Mutations in a minibinder directed at a Variovorax Rieske protein

The site on this Rieske (2Fe-2S) protein, from an unclassified Variovorax, posed a mixed chemical problem. Strands bearing arginines and a phenylalanine adjoined loops rich in small residues, so a binder had to accommodate charge, aromatic rings and exposed backbone together. All structures and binding effects were computed, and none was measured.

Target sequence: MNSLRWISLPGFAPPQAGTRRFLRVEDRSLLVFCIDDVMHAIEDGCPHAGASFFGASLEGCVVKCPAHGLRFDLRTGCMVGGPGLKLKKLPIVFVDGTWRVAFDESPA

Starting 90-residue binder: GRILYEYEEEKGNQELYYRISKLSGGPEIQVAVYWYNKKTGKQVPFEFVLNEKRLKKDLKKLERRLRRAFKKVGEEKIAEKVLKKVKEVV

Backbone model:
Amino acid sequence: MNSLRWISLPGFAPPQAGTRRFLRVEDRSLLVFCIDDVMHAIEDGCPHAGASFFGASLEGCVVKCPAHGLRFDLRTGCMVGGPGLKLKKLPIVFVDGTWRVAFDESPA
Amino acid sequence: GRILYEYEEEKGNQELYYRISKLSGGPEIQVAVYWYNKKTGKQVPFEFVLNEKRLKKDLKKLERRLRRAFKKVGEEKIAEKVLKKVKEVV
Repeated sequence: MNSLRWISLPGFAPPQAGTRRFLRVEDRSLLVFCIDDVMHAIEDGCPHAGASFFGASLEGCVVKCPAHGLRFDLRTGCMVGGPGLKLKKLPIVFVDGTWRVAFDESPA
Repeated sequence: GRILYEYEEEKGNQELYYRISKLSGGPEIQVAVYWYNKKTGKQVPFEFVLNEKRLKKDLKKLERRLRRAFKKVGEEKIAEKVLKKVKEVV
């Protein structure tokens, strides 16, 4: 809990409903999806083989990996019907007029 | 995955990022492209998975789809830039 490091995103324009926005933050690739007015941020990369989700299919809150078709629920990061592969979700908030995203800085 | 090539550029109101990656455990190469215009809000979030066993066929498909994506925003020259690099590294 006190291992989160918050990064301000000055000038970030949140994506329109049903769309996504890509960001590079500290050499990490992030995707932010807007679904039902809720922002869902992930570090880009399918946990199976590393494929990007840039143009990946989205049905409701479920994104489909373009390489092998694995499906993930953006609300939880969890694979649909799967054994426990999980997207790396990142907290994202709007505070004091600025969007912020958090990285988990827990020791290895 | 293994990144074969990665490119990032910000110029005026436009942001361009693309990455060519060999995916883990298989013959797949992914071309992922993101373009965004901060002034108009237009964007191209694009990806395509090539199979090394069908490279010639998949490159033709990639060419058509990437060109179509950038034609929609009037930036076909960006598609050509990306395609040139793809052909060099795959």

Each step mutated the current lead, initially the starting binder, and was compared with it.

Step 1. Binding-wise, the E8D/Q43F variant was predicted to be severely impaired. In binder strand 1, Asp8 preserved the salt bridge to target Arg24. In strand 4, Phe43 rested against target Thr19 but could not reproduce Gln43's hydrogen bond to the Arg20 backbone. Binder Val49 also left target Pro66. Neither mutation was tested alone, and both were discarded.

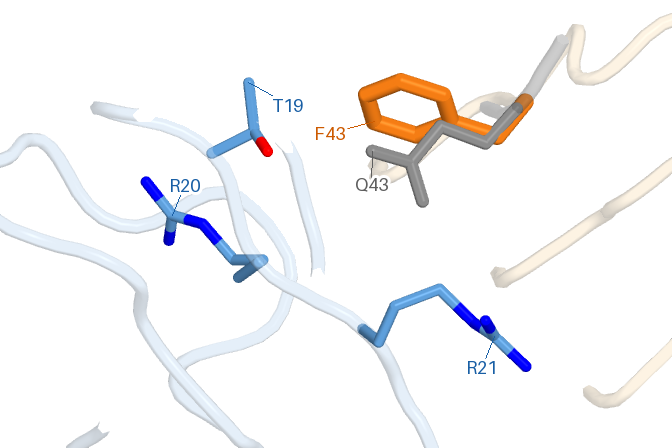
Q43F beside target Thr19, Arg20 and Arg21, with the old side chain gray, the new one orange and target residues blue. Dashes in these pictures mark polar contacts in a single prediction; the text follows the consensus of the predictions, so the two can differ.

Step 2. The binder bearing P45H was predicted to engage the target less tightly than the current lead did. Pro45, in strand 4, had only grazed target Phe54 and Gly55. Histidine lay against target Arg20, while binder Gln43 lost its hydrogen bond to that residue's backbone, suggesting that the larger ring disturbed its neighbour. Pro45 was kept.

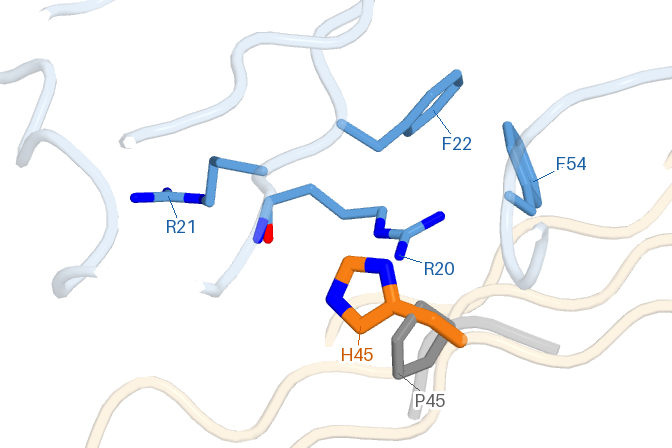
P45H with target Arg20, Arg21, Phe22 and Phe54.

Step 3. Y36Q appeared detrimental to predicted binding. Tyr36, in strand 3, had both leaned on and hydrogen-bonded to target Arg21, which glutamine scarcely reached. Binder Tyr34 and Gln43 also lost hydrogen bonds, and Val49 its packing. The flat ring probably supported the arginine and the surrounding contacts, and it was retained.

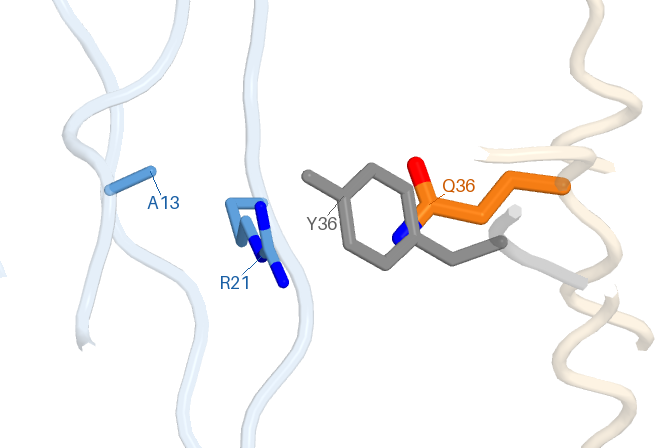
Y36Q with target Ala13 and Arg21.

Step 4. Our model estimated that Y34H diminished binding. At this strand 3 position, histidine still contacted target Phe22 and Phe54 but lacked tyrosine's hydrogen bond to Arg21. Its shorter reach and smaller nonpolar surface may both have mattered. Tyr34 stayed.

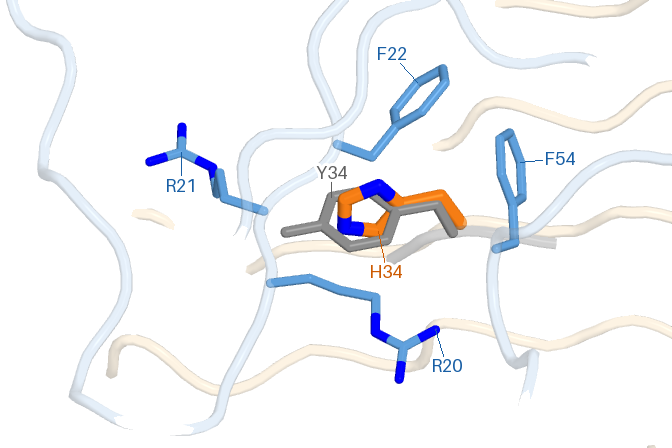
Y34H with target Arg20, Arg21, Phe22 and Phe54.

Step 5. Mutated by R19I, the binder was expected to bind less strongly. Arg19, in strand 2, had formed a salt bridge with target Asp44, whereas the shorter, uncharged isoleucine found no stable partner. Loss of the charge pair was the likely cause, and the mutation was dropped.

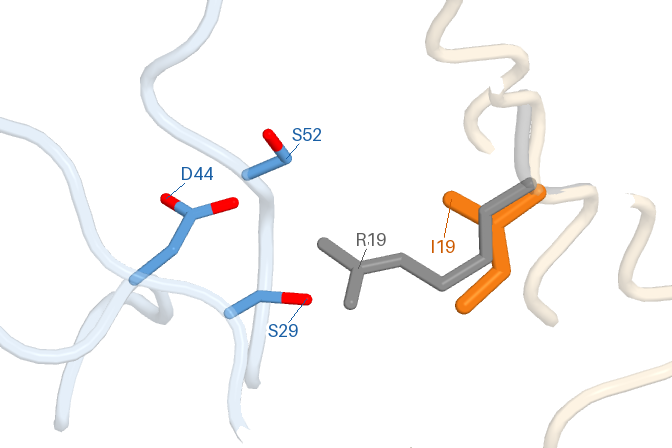
R19I with target Ser29, Asp44 and Ser52.

Step 6. E47M was a large loss for predicted binding. Glu47, in strand 4, had rested on target Gly55 and Pro66, and methionine extended this contact to Phe54 and Ala56. The broader contact did not explain the loss, although a long nonpolar chain may have fitted poorly against the loop backbone. It was not adopted.

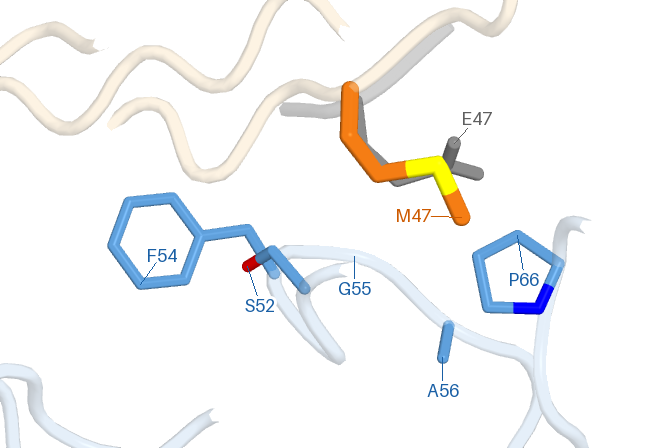
E47M with target Phe54, Gly55, Ala56 and Pro66.

Step 7. Predicted binding of the E6P/E47K variant was severely impaired. Binder Glu6 had paired with target Arg24, and Glu47 had met Gly55 and Pro66, but the variant could not be placed reliably on the target. Proline removed a charge and suits strands poorly, while lysine reversed a charge. Their effects could not be separated, and both were rejected.

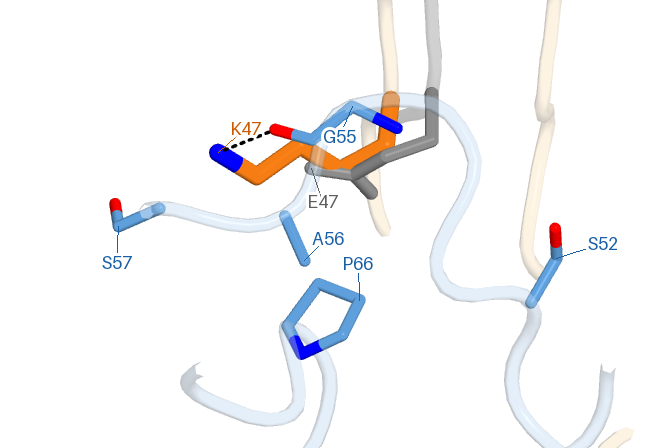
E47K with target Gly55, Ala56, Ser57 and Pro66.

Step 8. The binder bearing V33K engaged the target less tightly than the current lead in the prediction. Both side chains at this strand 3 position made only marginal contact with target Phe54, leaving the result unexplained by contacts. Valine, which generally favors strands, may have supported the binder's sheet. It remained in place.

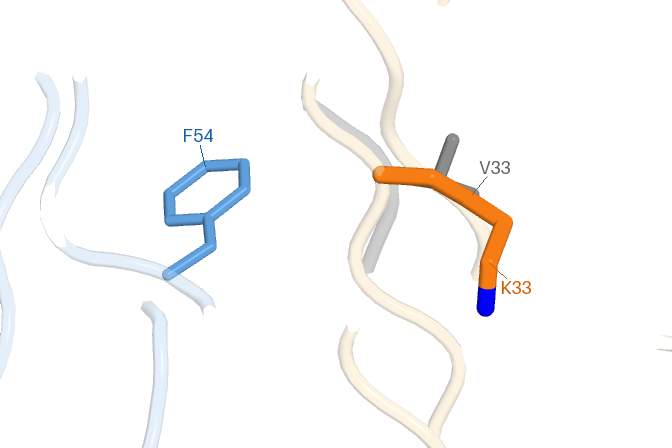
V33K with target Phe54.

Step 9. Y17V appeared beneficial to predicted binding. In strand 2, valine kept tyrosine's contacts with target Phe22 and Phe54 but no longer touched Arg24. Binder Glu15 gained a salt bridge to target Arg21, and binder Arg19 a hydrogen bond to target Ser29. Removing the ring plausibly let the surfaces settle together, outweighing Arg19's new proximity to the like-charged Arg24 and the loss of binder Tyr34's hydrogen bond to Arg21. This variant became the current lead.

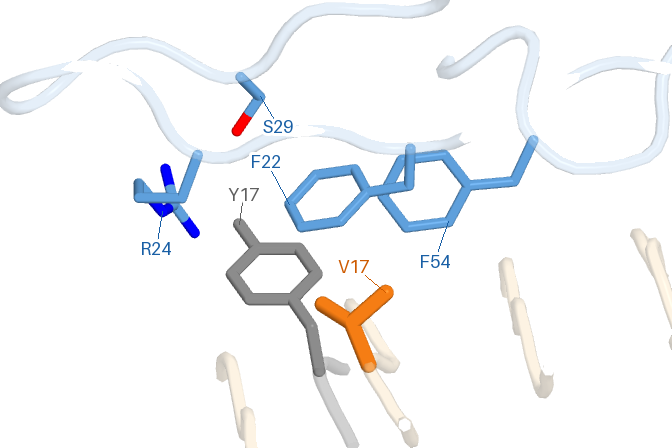
Y17V with target Phe22, Arg24, Ser29 and Phe54.

Step 10. Our model estimated that K22L with G25Y boosted binding. Binder position 22, in strand 2, made no lasting target contact as lysine or leucine. In the following loop, Gly25 had also lacked a partner, whereas Tyr25 lay against target His48 and Ala49. This added aromatic contact offered a plausible explanation, but neither mutation was isolated. Both were carried forward.

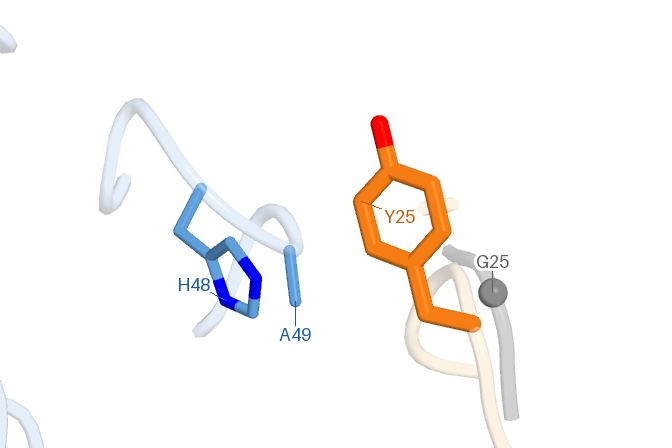
G25Y with target His48 and Ala49.

Step 11. With E47S, the binder was expected to bind more strongly. Serine retained the contacts with target Gly55 and Pro66, while binder Arg19 gained packing against target Phe54, and binder Val49 against target Ala67. Together with the methionine and lysine variants, this suggested that a short side chain allowed a closer approach to the loops. Ser47 joined the current lead.

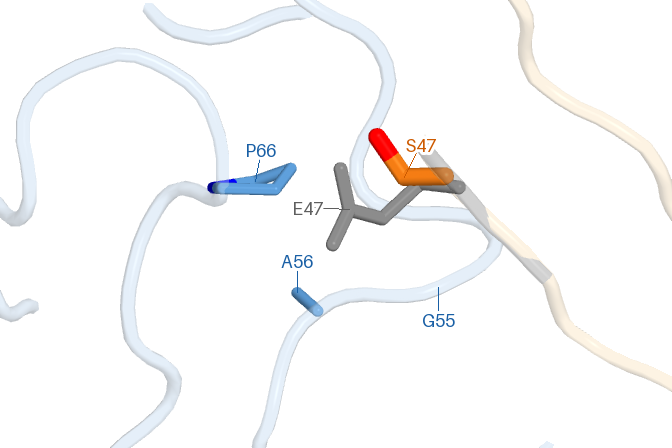
E47S with target Gly55, Ala56 and Pro66.

Step 12. L23A was a loss for computed binding. Leu23, in a binder loop, had covered target Ala51, whereas alanine merely brushed Ala49. Binder Ser24 and Ser47 gained hydrogen bonds to the target backbone, but these apparently did not offset the missing nonpolar contact. Leucine was kept.

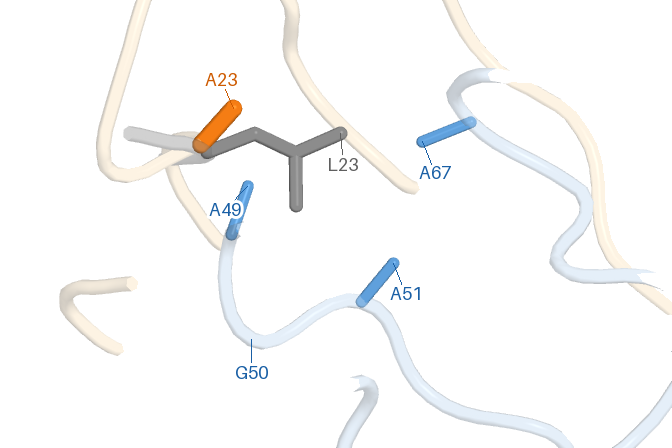
L23A with target Ala49, Gly50, Ala51 and Ala67.

Step 13. Binding-wise, the V17F variant was predicted to be impaired. Like the original tyrosine, phenylalanine reached target Arg24 as well as Phe22 and Phe54, and binder Tyr34 again bonded to target Arg21. However, Tyr34 lost a hydrogen bond to the target Arg20 backbone, and binder Glu8 and Arg19 lost contact with Phe22 and Phe54, respectively. Both aromatic residues thus trailed valine, implicating ring bulk rather than the hydroxyl. Val17 was retained.

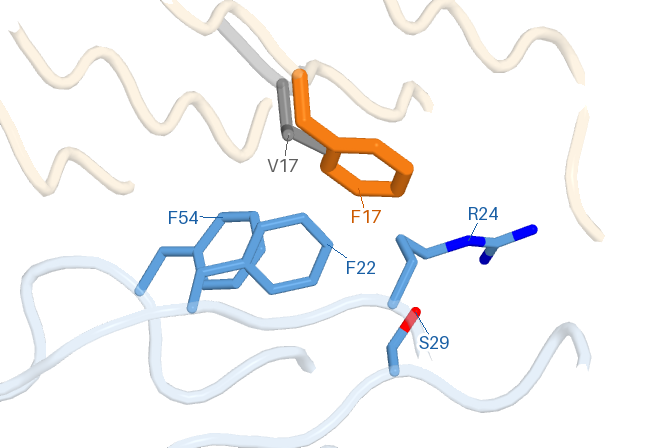
V17F with target Phe22, Arg24, Ser29 and Phe54.

Step 14. The binder bearing A32I and P45G was predicted to engage the target far less tightly than the current lead did. Ala32, in strand 3, had sat against target Phe54, but isoleucine only skimmed Phe22 and Ser52. Gly45, like proline, made little contact. Binder Val17 and Arg19 lost Phe54, and Glu8 lost target Phe22, although Ser47 gained a hydrogen bond to the Phe54 backbone. Crowding by isoleucine or flexibility from glycine could have contributed, and neither was kept.

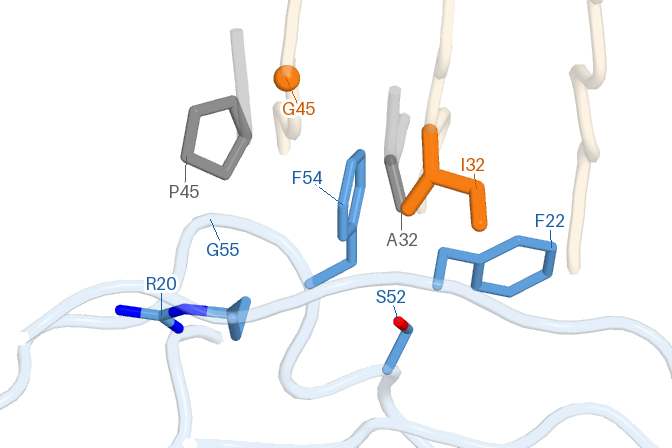
A32I and P45G with target Arg20, Phe22, Ser52, Phe54 and Gly55.

Step 15. L23N appeared detrimental to modelled binding. Asparagine gave up leucine's contact with target Ala51 for glancing contacts with Ala49, Ala67 and His68, while binder Gly1 gained a backbone hydrogen bond to target Ala49. As with alanine, the result pointed to the value of a sizeable nonpolar side chain here. Leu23 stayed.

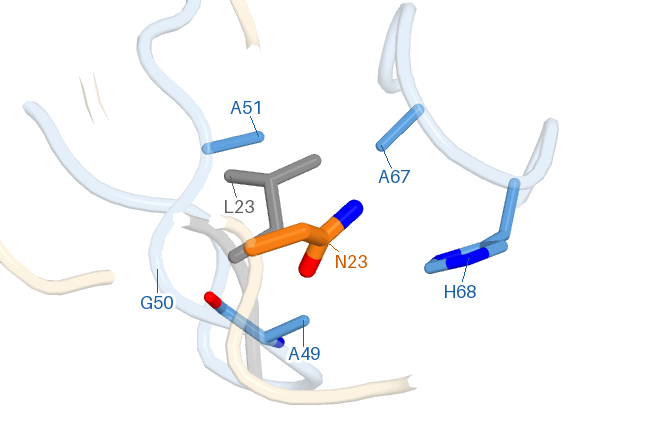
L23N with target Ala49, Ala51, Ala67 and His68.

Step 16. Our model estimated that V49I did not appreciably change binding. Both residues at this strand 4 position rested on target Ala67, so the extra carbon apparently found nothing further to cover. The current lead kept Val49.

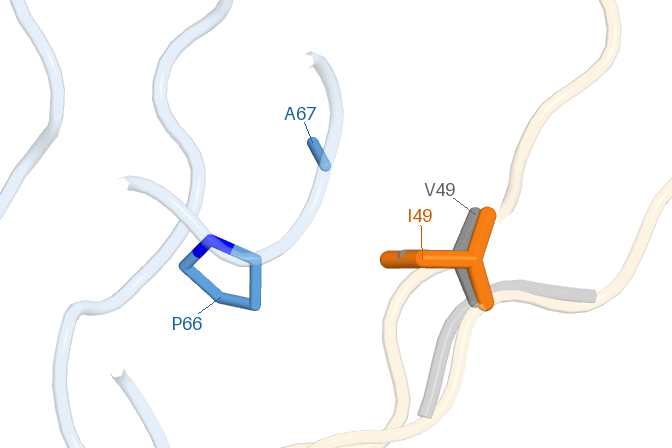
V49I with target Pro66 and Ala67.

The best design was that of step 11, carrying Y17V, K22L, G25Y and E47S. It was predicted to bind far better than the starting binder, through a confidently modelled interface.

Final binder: GRILYEYEEEKGNQELVYRISLLSYGPEIQVAVYWYNKKTGKQVPFSFVLNEKRLKKDLKKLERRLRRAFKKVGEEKIAEKVLKKVKEVV

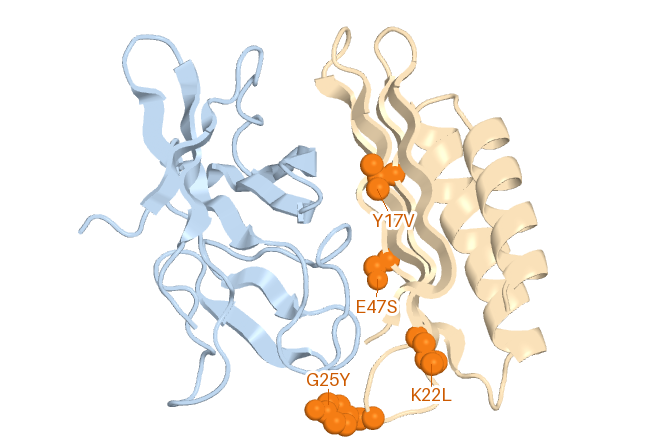
The final complex, with the target pale blue, the binder pale orange and side chains that differ from the start as orange spheres.

The predictions favored a compact nonpolar surface against target Phe22 and Phe54, formed by binder Val17 and Ala32 alongside Tyr34. Around it, they favored complementary charges: binder Glu6 and Glu8 for target Arg24, binder Glu15 for target Arg21, and binder Arg19 for target Asp44. Binder Tyr36 supplied a ring against Arg21, while Gln30 and Gln43 hydrogen-bonded to target backbone and Glu28 to target His68, although these three were never varied alone.

At the target loops, the preferred binder residues were leucine at 23 over Ala51, a small serine at 47 against Gly55 and Pro66, and valine or isoleucine at 49 on Ala67. Tyr25 against His48 and Ala49 was favored, though only tested with Leu22. The predictions argued against aromatic bulk at binder position 17, long side chains at 47, shorter or polar replacements for Leu23, and the tested substitutions of Arg19, Val33, Tyr34, Tyr36 and Pro45. Overall, they favored side chains sized to let their neighbours reach the target over those that merely touched more of it.